# Reading a nanobody interface with an MSMEG_0570 family protein

The target is a bacterial MSMEG_0570 family protein, or possibly one domain of it. Its site is largely helical and rich in acidic side chains, with hydrophobic and basic ones among them.

Target sequence: MPETHMEIRWPDQSTESCYSPSTVIGEYLQAGKDYPLAEFVERCDQALNEASERVRKKYGYACSAASDQNEHIKRQAAKQPAGQVNVLRIHS

Starting nanobody: QVQLQESGGGLVQAGGSLRLSCAASGFTVRTRIMGWYRQAPGKEREFVAAIFTSGFTLYADSVKGRFTISRDNAKNTVYLQMNSLKPEDTAVYYCAAKQLRRPDSEAYWGQGTQVTVSS

Predicted structure:
């Protein structure tokens, strides 16, 4: 499966690259768009759970990278001030 | 068909507590991200709390430490325990279940339950 990377800016203006083991994250998030913090976390959770399920169905094993990324996003969001997350770029 | 029914709203004095319930039908609450939102008169609807399929919870800063979201999978119901209520918490509270896959995200909303906090 093609891996996907998503560059984001958090409400505190910090940036990072988020990993997904599949392209499904583009079904939930759109480059160049801002999302309220809680909605961003909701979209990532659904996307990464679906990405992990695709890996499990195709290869027969759980994708720890998808679950680790999902956990990381939740931990970061809990530390962020209120605001928007900007999805800067999504690329495979 | 998906339906969400909120209950438990009412009039309460500042410092008091209320517990809101959101009974779901047409889907299993364990399989969806469930959230509470609120809308005061003349304001936009704002996020209050969410519970994720994993059990992870997220809260708006304005309610952290005072509100607790939970779910009871056997009753297919989500709760919002609201403690230390303030007049600023006065709003119609909505339960929501969201499917966020684009291009057309779906959001299912309940009809809302009024919470009024008097000083």
């Amino acid at each position: 499966m093609p891996e996907t990377h998503m560059e984001i800016r958090w409400p505190d203006q910090s940036t990072e690259s988020c990993y997904s083991p599949s392209t499904v994250i583009g079904e939930y998030l759109q480059a160049g768009k801002d999302y309220p913090l809680a909605e961003f976390v909701e979209r990532c959770d659904q996307a990464l759970n679906e990405a992990s399920e695709r890996v499990r169905k195709k290869y027969g094993y759980a994708c720890s990278a998808a679950s680790d990324q999902n956990e990381h996003i939740k931990r970061q969001a809990a530390k962020q001030p209120a605001g928007q997350v900007n999805v800067l770029r999504i690329h495979s | 068909q998906v339906q969400l029914q909120e209950s438990g709203g009412g009039l309460v004095q500042a410092g008091g507590s209320l517990r809101l319930s959101c009974a779901a039908s047409g889907f299993t609450v364990r399989t969806r991200i469930m959230g509470w939102y609120r809308q005061a008169p003349g304001k936009e609807r704002e996020f209050v709390a969410a519970i994720f399929t994993s059990g992870f919870t997220l809260y708006a800063d304005s309610v952290k430490g005072r509100f607790t979201i939970s779910r009871d999978n056997a009753k297919n119901t989500v709760y919002l325990q609201m403690n230390s209520l303030k007049p600023e918490d006065t709003a119609v509270y909505y339960c929501a279940a969201k499917q966020l896959r684009r291009p057309d995200s779906e959001a299912y909303w309940g009809q809302g339950t009024q919470v009024t906090v008097s000083s």

Every structure and outcome here reflects a computational prediction of the interface, not an experiment. Numbering is sequential along each chain and follows no antibody scheme.

At the start, the binder's Ile33 (CDR1), Phe47 (framework), Phe52 and Leu58 (CDR2) cover the target helix from Ala38 to Gln46. CDR3 meets the same helix and reaches across to target Glu27 and Tyr28. Each round edits the best binder so far, called the incumbent, and is judged against it.

## Round 1

Phe56 to Ile, in CDR2, makes the modelled interface deteriorate. The original ring rests against target Lys74, whereas the variant cannot be placed reliably. A side chain that branches close to the backbone may fit poorly here.

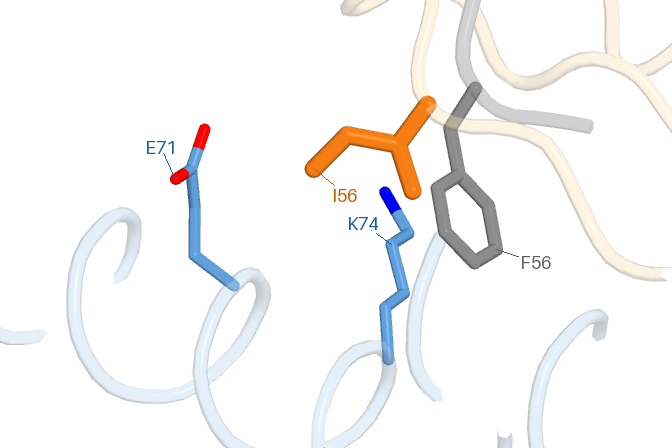
Phe56 to Ile near target Glu71 and Lys74, with the old side chain gray, the new one orange and target residues blue. Only one of the repeated predictions is pictured each time, with dashes for its possible hydrogen bonds; a bond that most other predictions lack is treated as absent in the text.

## Round 2

With Phe52 to Ser and Ser54 to Arg in CDR2, plus Ser105 to Lys in CDR3, the modelled interface deteriorates. Phe52 covers target Val41, Glu42, Asp45 and Lys74, while Ser54 only grazes that lysine and Ser105 has no steady partner. Losing the ring is a plausible cost, but the new pose is uncertain and the edits cannot be separated.

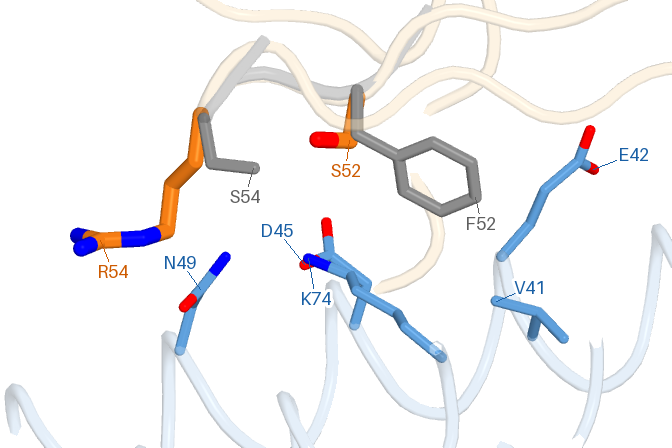
Phe52 to Ser and Ser54 to Arg, overlaid on the incumbent's pose, near target Val41, Glu42, Asp45 and Lys74.

## Round 3

Ile33 to Leu, Phe56 to Met and Arg101 to Pro alter all three CDRs, and the modelled interface deteriorates sharply. Ile33 lies against target Glu42, Asp45 and Gln46, and Phe56 against target Lys74. Arg101 contacts target Glu27 and Tyr28 and forms a salt bridge with Glu50. Proline removes that charge and restricts the backbone, which may contribute to the lack of a dependable pose.

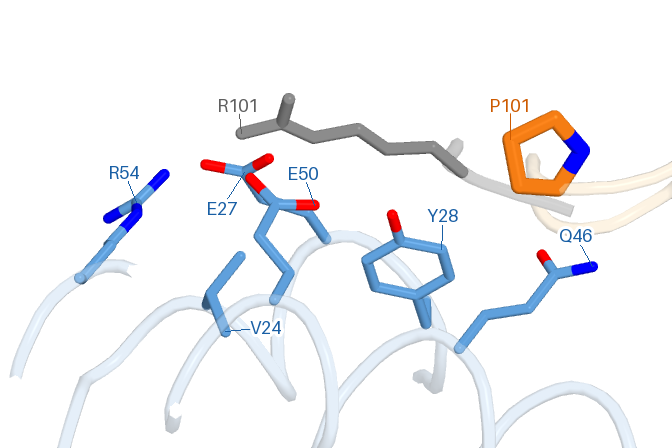
Arg101 to Pro near target Glu27, Tyr28, Glu50 and Arg54.

## Round 4

Combining Phe52 to Asn, Leu100 to Glu and Arg101 to Asn brings a large deterioration in the modelled interface. In CDR3, Leu100 nestles against target Glu42, Arg43 and Gln46. The variant has no reliable pose, perhaps because it gives up hydrophobic surface and a salt bridge while bringing negative charge to an acidic helix.

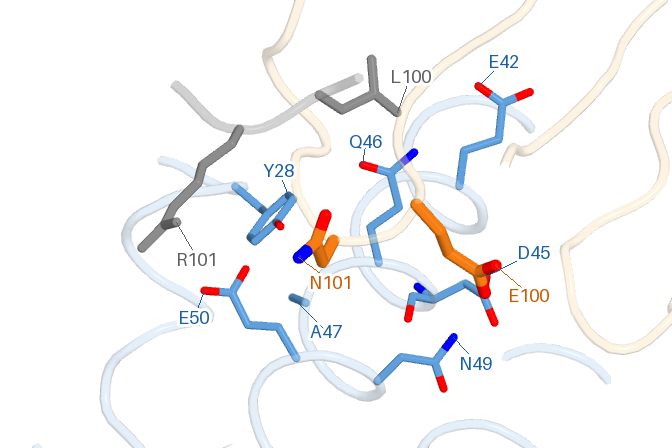
Arg101 to Asn and Leu100 to Glu, overlaid on the incumbent's pose, near target Tyr28, Glu42, Gln46 and Glu50.

## Round 5

Ala50 to Tyr in CDR2 joins Lys98 to Ala and Arg102 to Ile in CDR3. The modelled interface deteriorates greatly. Ala50 just brushes target Glu42, Lys98 has a backbone hydrogen bond to target Gln46, and Arg102 bonds to the target backbone at Gly26 and Glu27. Crowding by tyrosine or loss of positive charge could be responsible, but no trustworthy pose emerges to settle it.

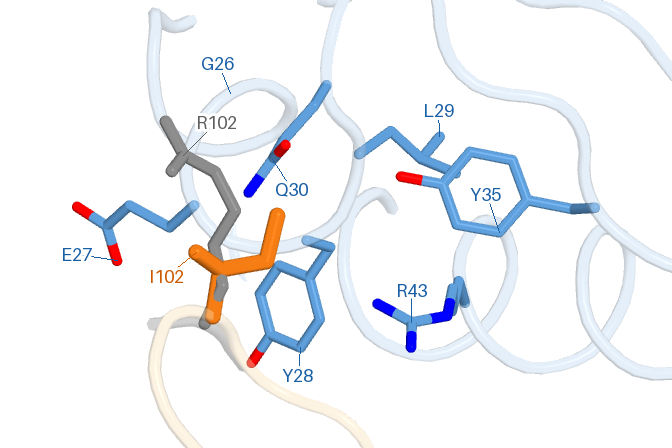
Arg102 to Ile near target Gly26, Glu27, Tyr28 and Arg43.

## Round 6

Under Phe56 to Asp, Lys98 to Asp and Arg102 to Lys, the modelled interface deteriorates severely. The original residues meet target Lys74, Gln46 and the Gly26–Glu27 segment, respectively, and their replacements cannot be located with confidence. The acidic site may repel the added aspartates.

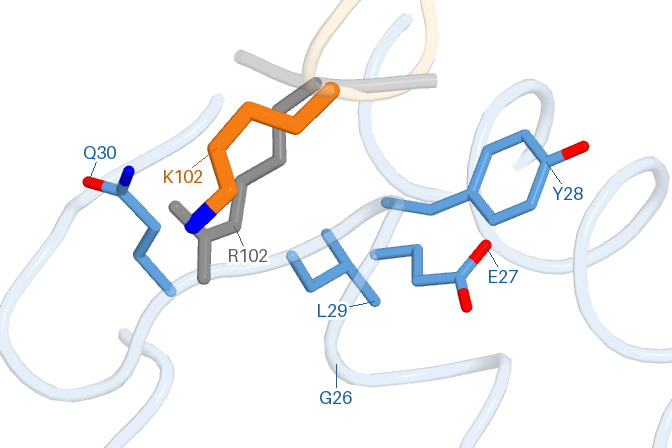
Arg102 to Lys beside the target stretch from Gly26 to Gln30.

## Round 7

Phe56 to Ser leaves the modelled interface about the same, so the incumbent stays. Serine hydrogen-bonds to target Lys74, where the ring previously rested. Binder Lys64 also gains a bond to the backbone of target Ala78, and binder Arg102 meets target Tyr28. The ring therefore seems dispensable, although round 1 shows that the choice of replacement matters.

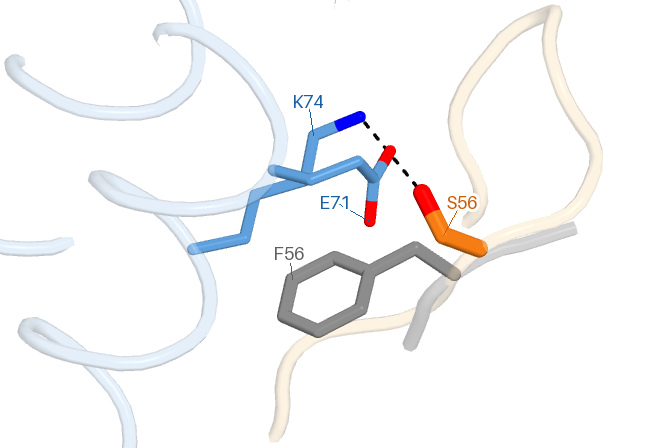
Phe56 to Ser near target Glu71 and Lys74.

## Round 8

Phe52 to Lys, on its own, causes a steep deterioration in the modelled interface. The ring's contacts with target Val41, Glu42, Asp45 and Lys74 give way to an uncertain pose. Nearby acids might seem to invite lysine, but this position probably needs nonpolar packing against the valine and the carbon portions of its charged neighbours.

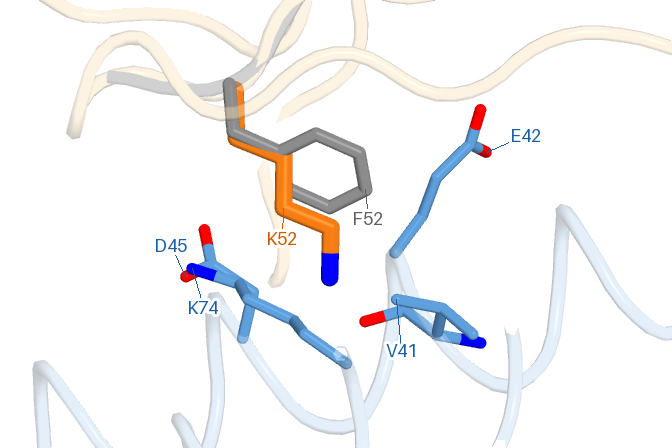
Phe52 to Lys, overlaid on the incumbent's pose, among target Val41, Glu42, Asp45 and Lys74.

## Round 9

Lys98 to Glu reverses a charge in CDR3, and the modelled interface deteriorates heavily. Lys98 bonds to target Gln46 through its backbone, which glutamate could also do, yet the variant finds no convincing placement. Repulsion from the acidic helix is a reasonable inference.

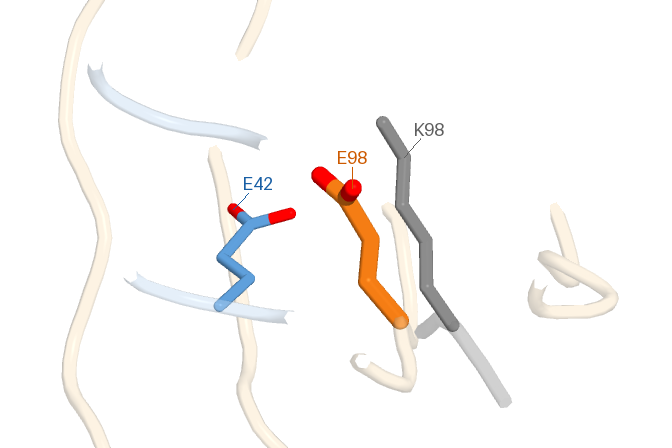
Lys98 to Glu, overlaid on the incumbent's pose, near target Glu42.

## Round 10

With Pro103 to Arg in CDR3, the modelled interface improves greatly, and this variant becomes the incumbent. Neither residue holds a steady contact with the target. Nearby, binder Arg102 gains packing against target Tyr28, while binder Leu100 loses its packing against target Gln46. These small changes do not explain the gain, which might come from a freer backbone or extra positive charge.

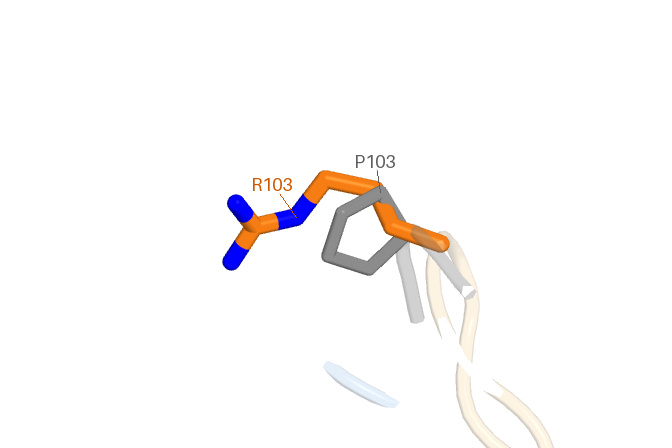
Pro103 to Arg, with no target residue close enough to be drawn.

## Round 11

Ser54 to Asp, Leu100 to Asp and Arg101 to Gln together make the modelled interface deteriorate sharply. Ser54 skims target Lys74, Leu100 lies against target Glu42 and Arg43, and Arg101 now forms salt bridges with target Glu27 and Glu50. The variant's pose is unresolved. As in round 4, lost packing and a more negative binder are plausible causes.

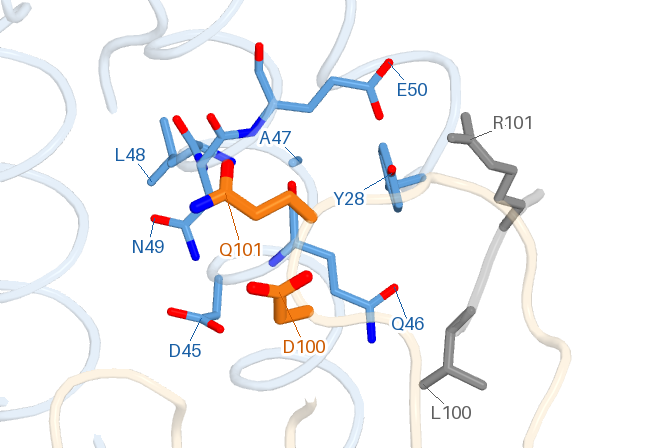
Arg101 to Gln and Leu100 to Asp, overlaid on the incumbent's pose, near target Tyr28, Asp45, Gln46 and Glu50.

## Round 12

The edit is Gln99 to Thr in CDR3, and the modelled interface deteriorates by a wide margin. Glutamine lightly touches target Tyr28 and Gln46, while threonine reaches only the latter. Binder Asp61 gains contact with target Pro81. The contacts do not account for so large a loss, though threonine's branching may disturb the loop's shape.

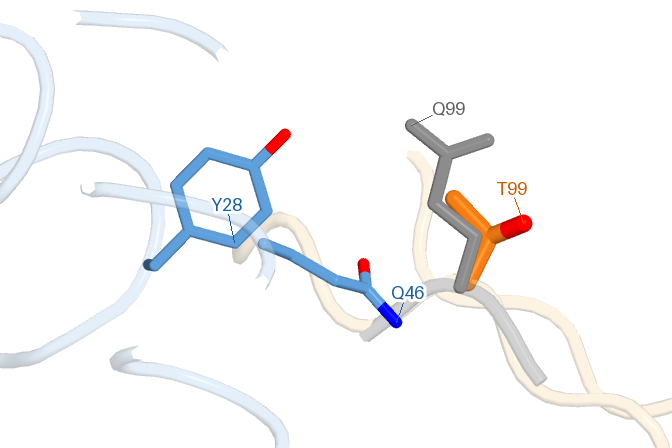
Gln99 to Thr near target Tyr28 and Gln46.

## Round 13

Ser54 to Arg, this time alone, produces a large deterioration in the modelled interface. Where serine grazes target Lys74, arginine hydrogen-bonds to target Asn49, and binder Arg102 gains salt bridges with target Glu27 and Glu50. However, binder Ile33 and Leu58 lose packing against target Asp45 and Val41, respectively, and binder Tyr37 loses its hydrogen bond to target Glu42. The losses along the helix apparently outweigh the new polar contacts.

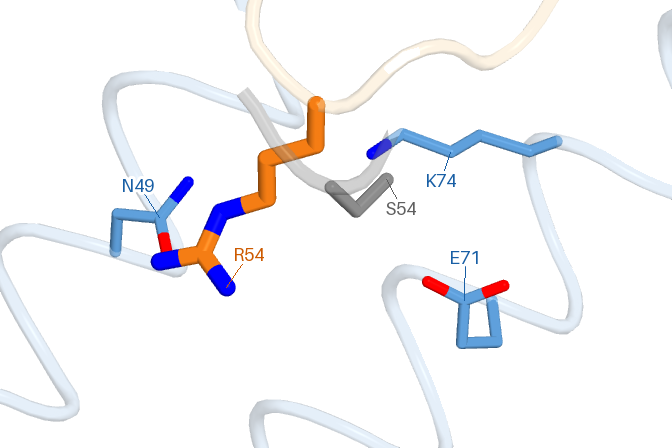
Ser54 to Arg near target Asn49, Glu71 and Lys74.

## Round 14

When Arg102 to Ile is made alone, the modelled interface improves, and the edit is carried forward. Isoleucine gives up the hydrogen bond to target Gly26 but keeps the backbone pairing with Glu27 and the packing from Glu27 to Gln30. Binder Leu100 regains packing against target Gln46, and binder Asp61 meets target Ala82. Position 102 seems not to need a charge, so round 5 probably suffers from its other edits.

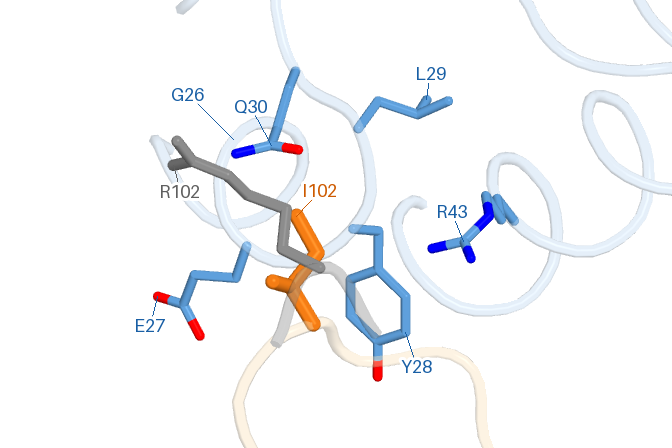
Arg102 to Ile beside target Gly26 through Gln30 and Arg43.

## Round 15

Phe52 to Leu, Leu100 to Ile and Ile102 to Arg come together. The modelled interface improves, giving a new incumbent, and the pose shifts. Leu52 contacts target Ala38 and Val41, leaving the ring's other partners, Glu42, Asp45 and Lys74. Ile100 keeps target Glu42 and Arg43 but exchanges Gln46 for Glu39. Arg102 still lies against target Glu27 and Tyr28, and trades the backbone pairing for salt bridges with Glu27 and Glu50 and a backbone bond to Arg43, despite sitting near the like charge of target Arg54.

Elsewhere, binder Thr53 gains hydrogen bonding to target Glu42, and binder Phe47 moves from target Ala38 to Ala82. The reshaped hydrophobic side chains may allow a better seating, but no single edit can take the credit.

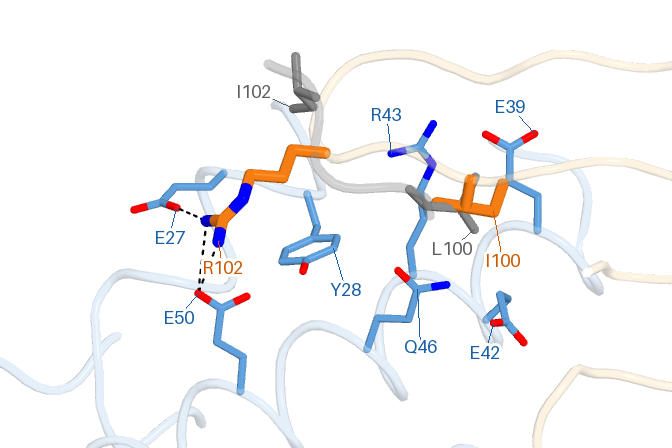
Ile102 to Arg and Leu100 to Ile near target Glu27, Tyr28, Glu39, Glu42, Arg43 and Glu50.

## Round 16

After Thr28 to Ala and Ile33 to Leu in CDR1, with Phe56 to Met in CDR2, the modelled interface is essentially unchanged, and the incumbent remains. Binder position 28 has no steady contact either way. Leu33 keeps target Ala38 and Glu42 and adds Glu39, while Met56 takes over the ring's contact with target Lys74. Gains in CDR3 may offset packing lost by binder Phe47, Leu52 and Leu58.

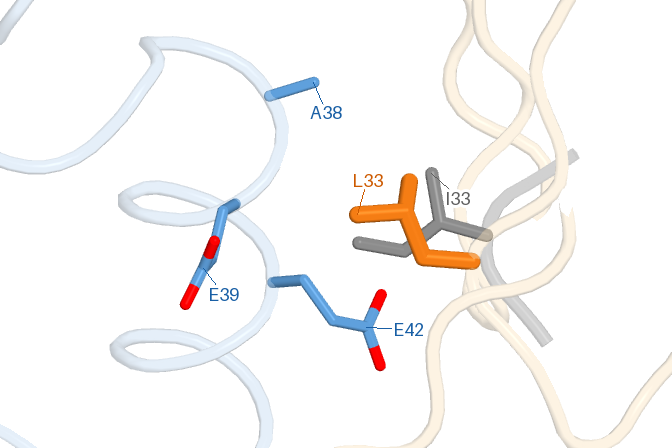
Ile33 to Leu near target Ala38, Glu39 and Glu42.

## Round 17

With Leu52 to Tyr, Leu58 to Phe and Arg102 to Ser, the modelled interface deteriorates drastically. The CDR2 leucines share a hydrophobic patch formed by target Leu37, Ala38, Val41 and Ala77. Aromatic rings may be too bulky there in this pose, and serine cannot replace arginine's packing or salt bridges. Without a credible placement, the causes remain entangled.

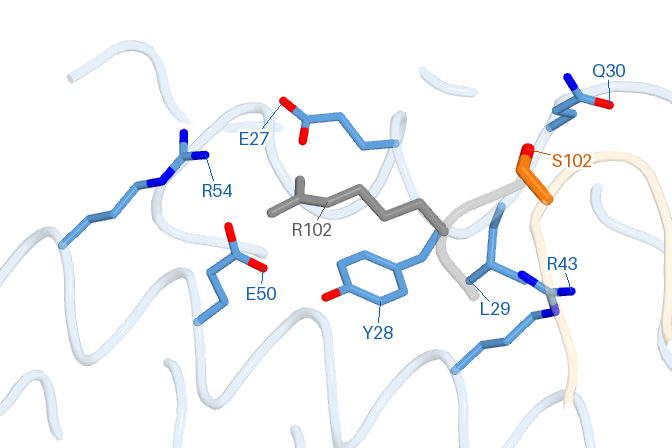
Arg102 to Ser, overlaid on the incumbent's pose, near target Glu27, Tyr28, Arg43 and Glu50.

## Round 18

Arg102 to Tyr holds the modelled interface roughly level and is not carried forward. Tyrosine preserves the packing against target Glu27 and Tyr28 and the backbone bond to Arg43. It loses the salt bridges but avoids the like charge of target Arg54, and binder Arg103 gains bonds to the target backbone at Gly26 and Glu27. Again, charge at position 102 appears optional.

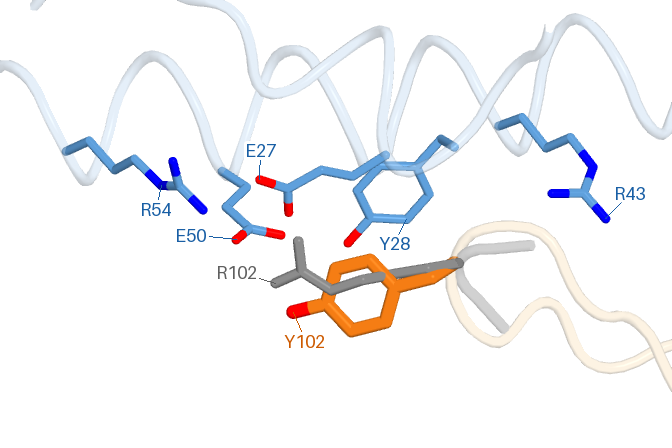
Arg102 to Tyr near target Glu27, Tyr28, Arg43, Glu50 and Arg54.

## What this target wants

The best design is the incumbent from round 15, whose modelled interface is confidently predicted and greatly improved over the start. It carries Phe52 to Leu, Leu100 to Ile and Pro103 to Arg, with position 102 back at its original arginine.

Final nanobody: QVQLQESGGGLVQAGGSLRLSCAASGFTVRTRIMGWYRQAPGKEREFVAAILTSGFTLYADSVKGRFTISRDNAKNTVYLQMNSLKPEDTAVYYCAAKQIRRRDSEAYWGQGTQVTVSS

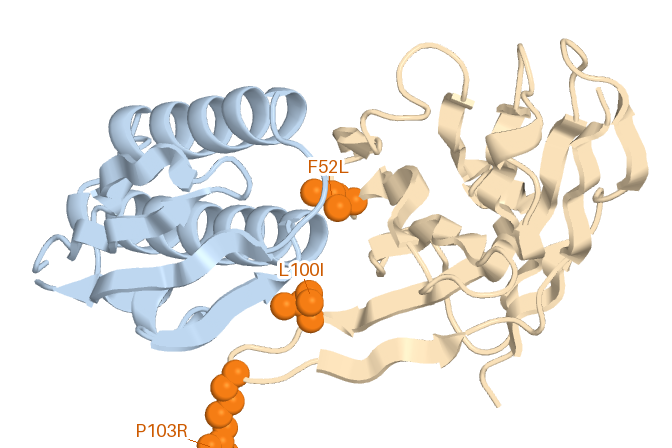
The final complex, with the target pale blue, the binder pale orange and side chains that differ from the start as orange spheres.

The predictions favor medium-sized hydrophobic side chains at binder positions 33, 52, 58 and 100, covering the target helix from Leu37 to Arg43. Polar contacts surround them: binder Thr53 hydrogen-bonds to target Glu42, binder Lys98 forms a salt bridge with target Glu39, and the CDR3 backbone at positions 101, 102 and 104 engages target Arg43.

They also favor a positively charged CDR3, with arginine over proline at position 103 and glutamine over threonine at 99, although direct contacts explain neither preference. Binder position 102 accepts Arg, Ile or Tyr, depending on context, each large enough to lie against target Glu27 and Tyr28. Position 56 can meet target Lys74 through either packing or a hydrogen bond.

The binder edits to avoid, judging by predictions for each alone, are Lys at 52, Arg at 54, Ile at 56, Glu at 98 and Thr at 99. Acids at 100, loss of Arg101, and aromatic rings at both 52 and 58 also look unfavorable, but that evidence comes only from combined edits.